# Shaping a minibinder against an ECF sigma factor

Our target is an RNA polymerase sigma-70 factor of the ECF subfamily, from Armatimonas rosea.

Here is the target: MVRKALWTAPVVQATTPTELLDRYFPLVLGYVSARLGPGPEAEDTAIAVFGELCLHPKRLPNSTPTEADDPARAYLVGMARRKVALVLRLRGRRREQPLEEPVVSVSVATPESAALGGESQEQLRAALARLPELQREVLLLKYREELSLIEIGQVLGKKPNAVGQLLHRAREALRKEVGDYFDDRR

And here is the starting minibinder: SLLEKFEEKYGKDSEVTKNFEEAYEEYQGNKGEHPIVLGVYADSDDVSEKETLKAVKKNKKAVEKANQ

A model of the two together, with the target as the first chain:
């Protein structure tokens, strides 16, 4: 009977680990790279997000995404944010470690010679670094990861109206910090 | 998307939007911090289209230089 076949038919979403990786890994890697800097540490952190998802696949929201609201996207960025916080905490501890020969002796801030054309990016990164952390985070989520106010609220644990007010302050702060970077009045 | 924001605010065929799109295409997945600043300018009510265009052109030059 046709009705038995309908009961066994899966709902239309494709949620295999491979499909989730293909769909969301660029977003997660982009976010982690913006917070930690690009490189192996950021890549490992992004991979760890998907490793944890594989261990607990039912935690991923199974709502159908829209262009303005993708709960799985917000969930994965939220997980990435927590893992980034752990990495940053560990970086602080390494700077306090005794004089063993740590791999971290590589200057984390010096690809400057390799990126001579990157002076503009370094200026912008420094301006963002001078902002309060939450303001820097919300600008990253809004403009680099292109999350909606609802999705940002899910990541930060804030209501959309509060996110809007935070964004307003963050935009003003960034414009003040970049000053005349884009202005060639000279 | 940020491109859609530029198209809505300045028009698909505006000089601002065309220059933004060229820089974005050339950047090829390495977004850096430039999209953040350009998005802030596009969302700021007290930033003129001319000011945003200057920022977009400076960003475009920086992206081209970083990719060489």
């Amino acid at each position: 009977m046709v009705r038995k076949a309908l009961w066994t038919a899966p709902v239309v979403q494709a949620t295999t680990p491979t499909e989730l990786l293909d769909r969301y890994f660029p977003l997660v890697l982009g976010y982690v790279s913006a917070r930690l800097g690009p490189g192996p540490e950021a890549e490992d952190t992004a991979i760890a997000v998907f490793g944890e998802l594989c261990l607990h696949p039912k935690r991923l929201p199974n709502s159908t995404p829209t262009e303005a609201d993708d709960p799985a996207r917000a969930y994965l960025v939220g997980m990435a944010r927590r893992k980034v916080a752990l990495v940053l905490r560990l970086r602080g501890r390494r700077r306090e470690q005794p004089l063993e020969e740590p791999v971290v002796s590589v200057s984390v801030a010096t690809p400057e010679s390799a990126a001579l054309g990157g002076e503009s990016q370094e200026q912008l990164r420094a301006a963002l670094a001078r902002l309060p952390e939450l303001q820097r985070e919300v600008l990253l989520l809004k403009y680099r990861e292109e999350l909606s106010l609802i999705e940002i609220g899910q990541v930060l644990g804030k209501k959309p109206n509060a996110v809007g007010q935070l964004l307003h302050r963050a935009r003003e702060a960034l414009r003040k910090e970049v000053g005349d970077y884009f202005d060639d009045r000279r | 998307s940020l491109l859609e924001k530029f198209e809505e605010k300045y028009g698909k065929d505006s000089e601002v939007t065309k220059n933004f799109e060229e820089a974005y295409e050339e950047y090829q997945g390495n977004k850096g911090e430039h999209p953040i600043v350009l998005g802030v300018y596009a969302d700021s009510d007290d930033v003129s289209e001319k000011e945003t265009l200057k920022a977009v052109k400076k960003n475009k030059k920086a992206v081209e230089k970083a990719n060489q």

Nothing here is measured in a lab: the structures are computed, and each effect is judged from the predicted interface.

## The third helix and the loop leading into it

Our first candidate is H34F/G39S, and I'd call it a predicted winner for binding the target. In the binder's third helix, H34 hydrogen-bonds to target S120 and rests against Q121 and L124. Phenylalanine gives up that bond, but touches all three and reaches target F182. Meanwhile, S39 settles against target Y143, which glycine only grazes.

Elsewhere, binder E33 gains a salt bridge to target R144, and binder Y41 meets target V178, though binder I36 leaves target L128. Fuller packing may explain the gain, but we can't divide the credit. Both substitutions enter the parent sequence, the best design so far, on which each new candidate is built.

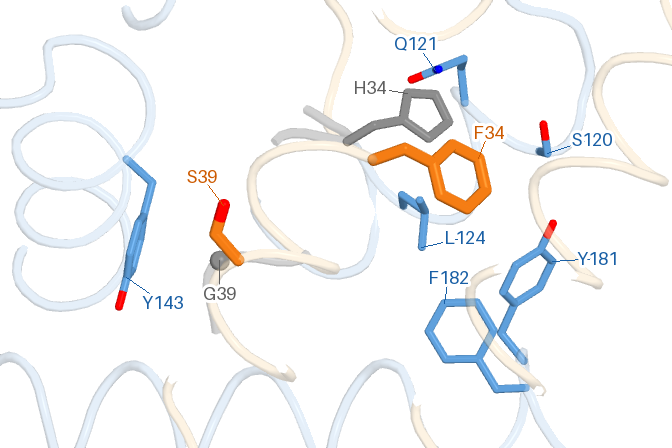
H34F/G39S is shown with target S120, L124, Y143 and F182, with old side chains in gray, new ones in orange and target residues in blue. The close-ups each come from a single predicted structure, whose polar contacts are dashed; the discussion ignores those that don't recur across predictions.

What is modeled next is G32P, and it appears to impair binding severely. G32 sits in the binder loop just before that helix, where its backbone hydrogen-bonds to target R144. With proline, the binder has no reliable placement. I suspect the loop needs a shape that glycine adopts easily and proline's ring resists. We keep glycine.

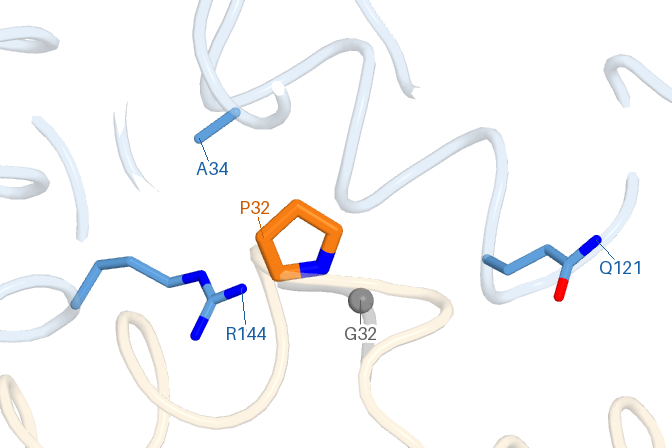
Here is G32P with target A34, Q121 and R144.

As for V40E, the binder ends up binding far worse in the prediction. Its V40 nestles among target Y143, R171, L174 and R175. Those arginines might seem to invite a glutamate, yet no trustworthy complex emerges. My reading is that their carbon stems help form a greasy pocket, where burying a charge is costly. Valine stays.

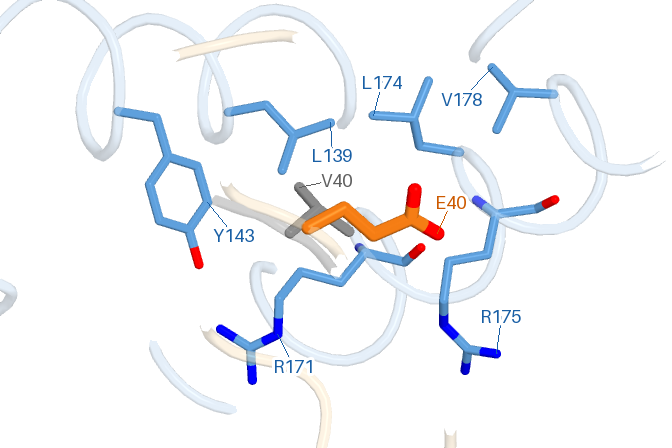
V40E is laid onto the parent's pose, among target Y143, R171, L174 and R175.

G32A likely disfavors complex formation, according to the model. Alanine loses the backbone hydrogen bond to target R144 and only brushes target Q121. The effect spreads along the helix: binder E33 loses its backbone bond to target Q121, and binder I36 and V37 part from target R144 and F182, respectively. Even a methyl group seems to disturb this loop, so the parent sequence stands.

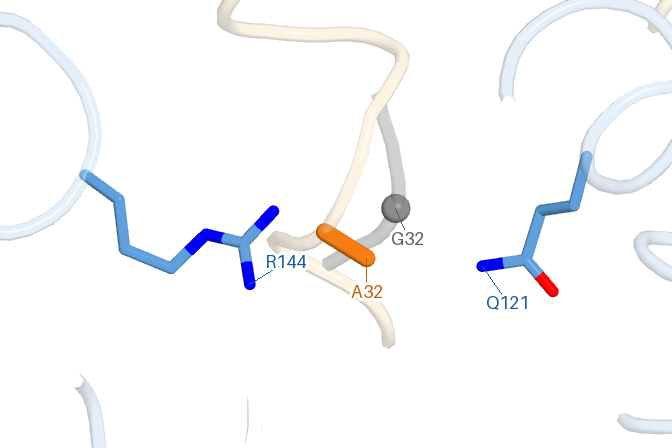
G32A appears beside target Q121 and R144.

If this binder is edited by Y41H, it is predicted to bind much less strongly. The binder's tyrosine lies across target R175, V178 and F182. Histidine is also aromatic, but smaller and more polar, and it may cover that patch poorly. The variant's placement is too uncertain to check this, and we keep tyrosine.

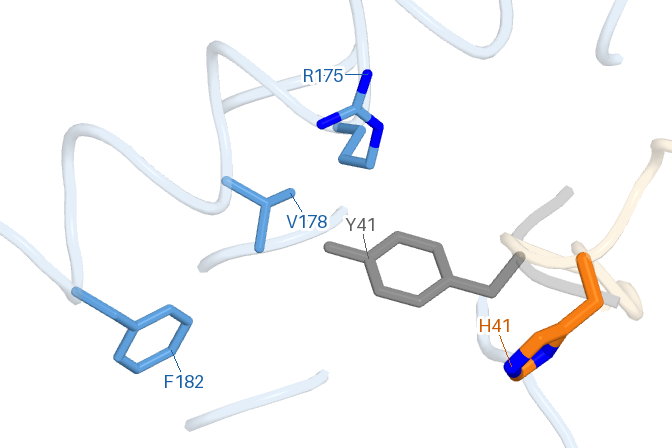
We see Y41H with target R175, V178 and F182.

## The third and fourth helices against the target

Next comes V37L/A62Y, which I'd call a predicted loser for binding. Binder V37 contacts target L124 and F182, and leucine adds target V178. In the binder's fourth helix, A62 hardly reaches target S120 and Y181, whereas tyrosine presses on both, touches target F182 and hydrogen-bonds to Y181.

However, binder E33 loses its backbone bond to target Q121 and its packing against target R125, while binder Y41 loses target V178. The added bulk may displace useful neighbors, though I can't say which substitution is responsible. Neither is kept.

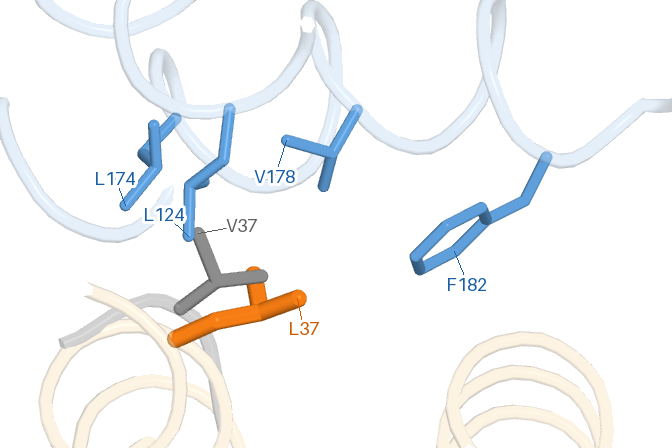
V37L is drawn with target L124, L174, V178 and F182.

The model now gets E33Q/A55Y, and the pair appears to impair binding. In the parent sequence, E33 forms salt bridges with target R125 and R144, makes a backbone bond to Q121, and lies along L124, R125 and L128. Glutamine merely skims target S113. Binder A55 touches target F182, and tyrosine there adds target V178.

The whole binder shifts, picking up target L116, G118 and E119 while its F34 and V37 leave target L124. Lost charge, added bulk or both could drive that move. We drop the pair.

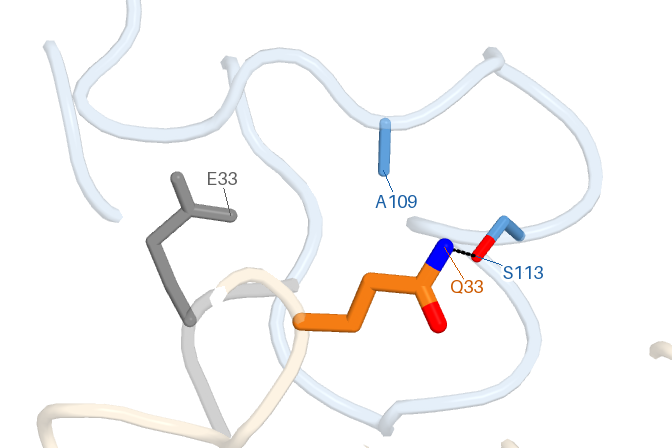
E33Q appears near target A109 and S113, with the old binder laid onto the new pose.

With D43M, the binder ends up with far worse predicted binding. D43, at the end of the third helix, leans on target Y143 and hydrogen-bonds to it. Methionine is a poor replacement for that acceptor, which may be why the model finds no dependable arrangement. Aspartate remains.

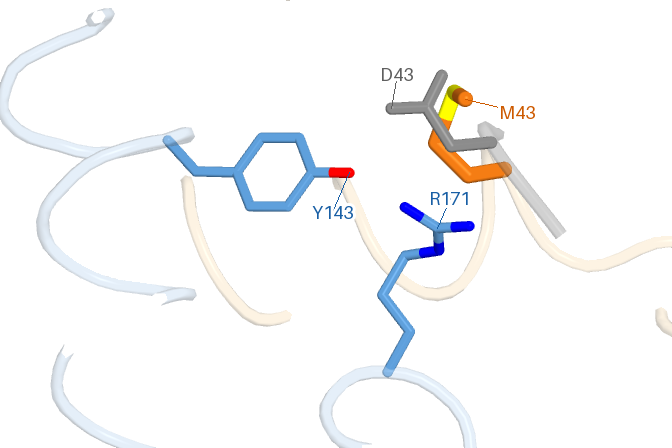
This view shows D43M with target Y143 and R171.

Y41R/D46P likely disfavors complex formation, and the computed loss is large. Binder Y41 covers target R175, V178 and F182, while binder D46, in the following loop, forms a salt bridge with that same R175. The variant has no convincing placement. Putting a positive charge beside the target's arginine while removing its acidic partner is a plausible cause, and proline may also strain the loop. Both are discarded.

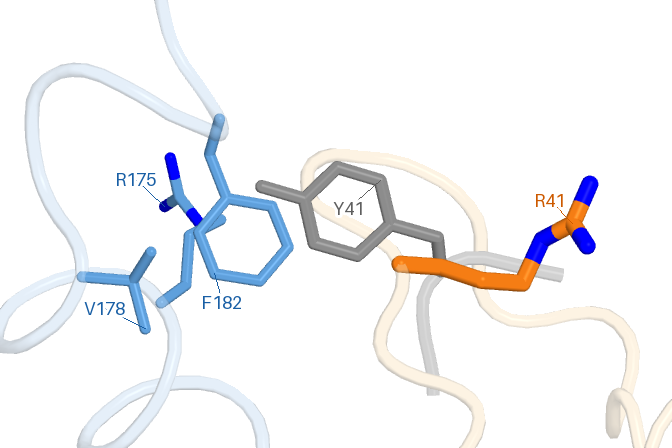
Y41R is shown with target R175, V178 and F182.

If we make K54L/A55V, the binder is expected to bind much less strongly. Both positions are in its fourth helix, where A55 sits against target F182 and K54 just grazes it. The model can't place this variant with confidence. Perhaps valine crowds the ring or suits the helix poorly, or perhaps the lysine matters. We keep the parent sequence.

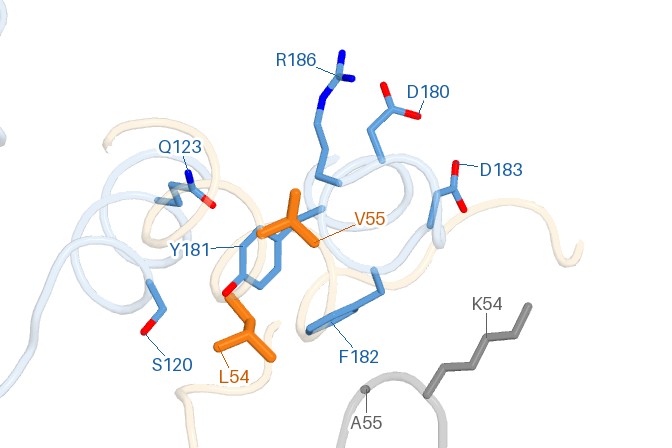
K54L/A55V is laid onto the parent's pose, near target Y181, F182 and D183.

Now take K54G alone, which I'd call a loser for predicted binding. The light touch on target F182 disappears. Farther away, binder E33 loses its backbone bond to target Q121 and its salt bridge to target R144, and binder V37 leaves target L124. Glycine tends to loosen helices, so the effect may travel through the fold. Lysine stays.

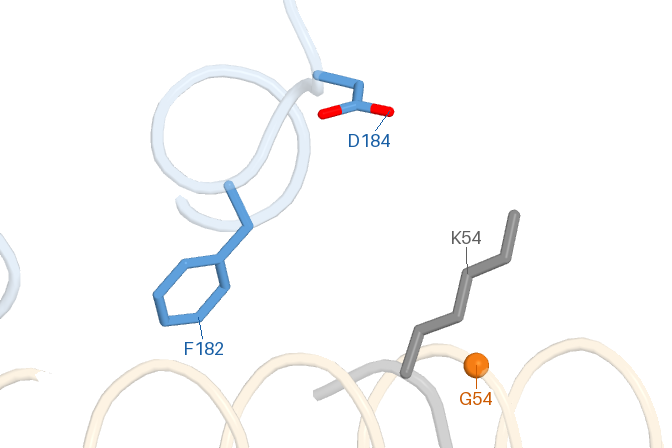
Here we have K54G with target F182 and D184.

## The rim of the interface and the third helix

What is modeled in this case is K31F, and it appears to enhance binding. In the binder's loop, lysine only skims target R144, and phenylalanine only skims target Q121. A salt bridge also appears between binder K54 and target D183. Removing a positive charge near an arginine could help, but these faint local contacts don't really explain the gain. F31 joins the parent sequence.

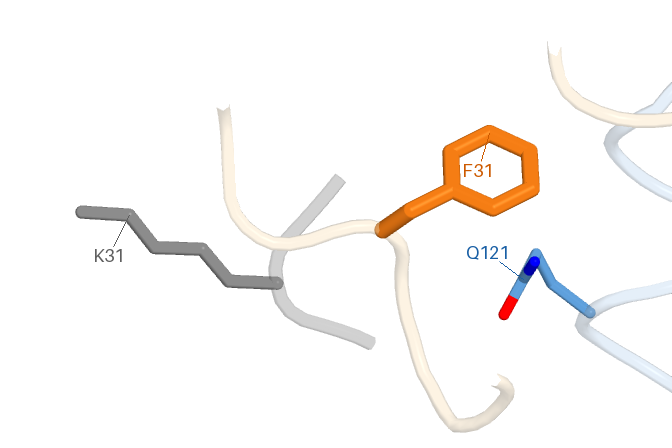
K31F is drawn beside target Q121.

As for A42L, the binder ends up binding better in the model. Neither residue at this third-helix position makes a consistent contact with the target. The only new feature brings binder D46 near target E172, a pairing of like charges, so the contacts don't account for the result. Leucine might steady the binder's own fold, though that is a guess. We carry it forward.

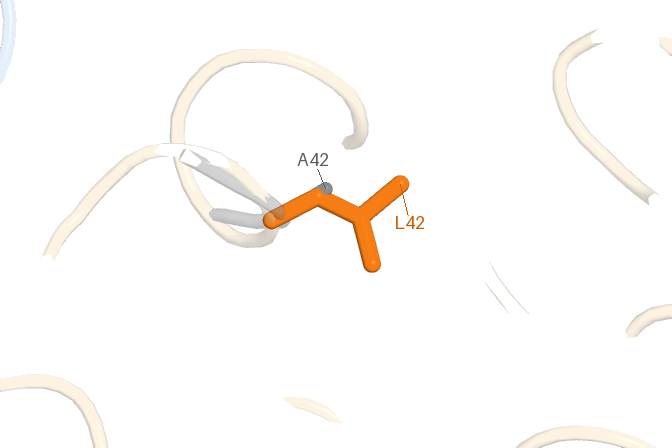
A42L is shown with no target residue close enough to draw.

G32D likely disfavors formation of the modeled complex. In the current parent sequence, G32 lightly touches target S113, L116 and Q121, while aspartate just reaches target R144 without forming a salt bridge. Binder N30 gains a backbone bond to target Q121 as binder E33 loses its own. Binder V37 gains target V178, but binder I36 loses target R144. Together with proline and alanine, this suggests that glycine's backbone freedom is what counts, and we retain it.

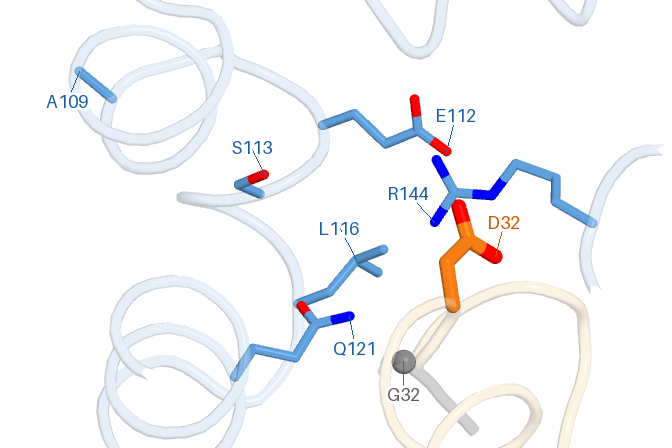
G32D appears among target S113, L116, Q121 and R144.

If the binder receives F34V/K57D, it is predicted to bind less strongly. Its F34 spans target S120, L124 and F182, whereas valine reaches only L124. Binder position 57, in the fourth helix, has no lasting target contact before or after. Losing the ring is the visible explanation, but I can't exclude an effect of the charge reversal. Neither goes forward.

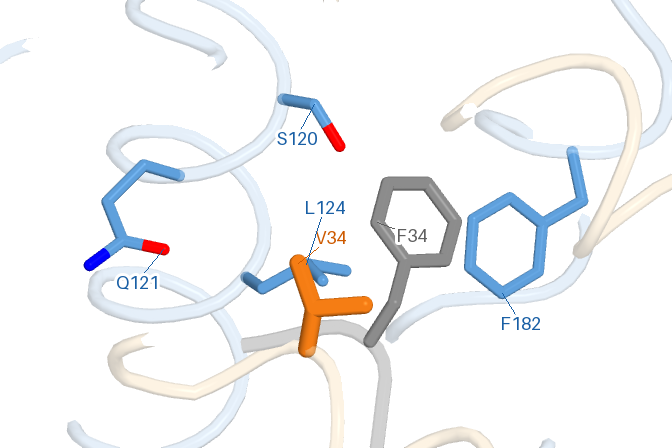
We see F34V with target S120, Q121, L124 and F182.

I'd call S39N a predicted loser for binding the target. Serine and asparagine both rest on target Y143, so the differences lie nearby. Binder I36 trades target R144 for L128, and binder F31 gains a backbone bond to target Q121. The larger amide may nudge the helix into a less favorable position. We keep serine.

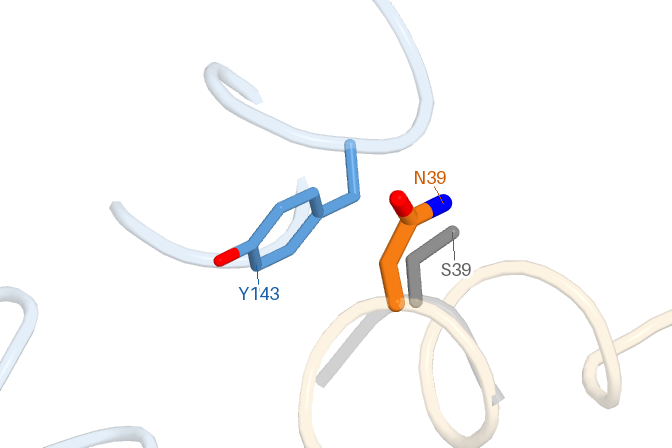
S39N is shown against target Y143.

## The interface as a whole

The best design overall carries K31F/H34F/G39S/A42L. Its predicted binding is far better than that of the starting design, and its interface is modeled with confidence.

Here is its sequence: SLLEKFEEKYGKDSEVTKNFEEAYEEYQGNFGEFPIVLSVYLDSDDVSEKETLKAVKKNKKAVEKANQ

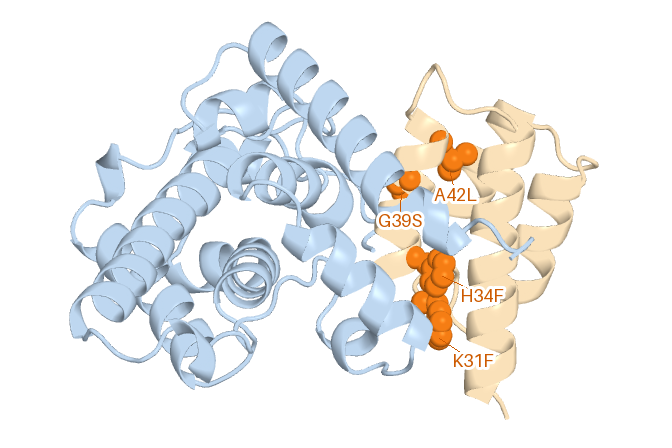
The whole final complex shows the target in pale blue and the binder in pale orange, with the K31F/H34F/G39S/A42L side chains as orange spheres.

So what does this target want? The predictions favor a helix with a closely fitted hydrophobic face. On the binder, that means an aromatic F34 and a compact V37 against target L124 and F182, and I36 against target Y143 and R144. It also means a nonpolar V40 in the pocket by target L174, and the large ring of Y41 across target R175, V178 and F182. From the binder's fourth helix, K54, a small A55 and K58 close in around target F182.

Around that face, the predictions favor specific polar partners: binder E33 and D46 form salt bridges with target R125 and R175, and binder D43 hydrogen-bonds to target Y143. They also favor a flexible glycine at binder position 32 and a small serine at 39. Hydrophobic residues are preferred at 31, which lies against target L116 in the final model, and at 42, although the reasons remain unclear.

The predictions argue against replacing that glycine, putting an acid at binder position 40, or giving up Y41 or D43. Paired substitutions also suggest caution about neutralizing E33, shrinking F34, or adding bulk at 37, 55 and 62. In these models, a new contact is seldom worth having if it unseats the helix that carries the interface.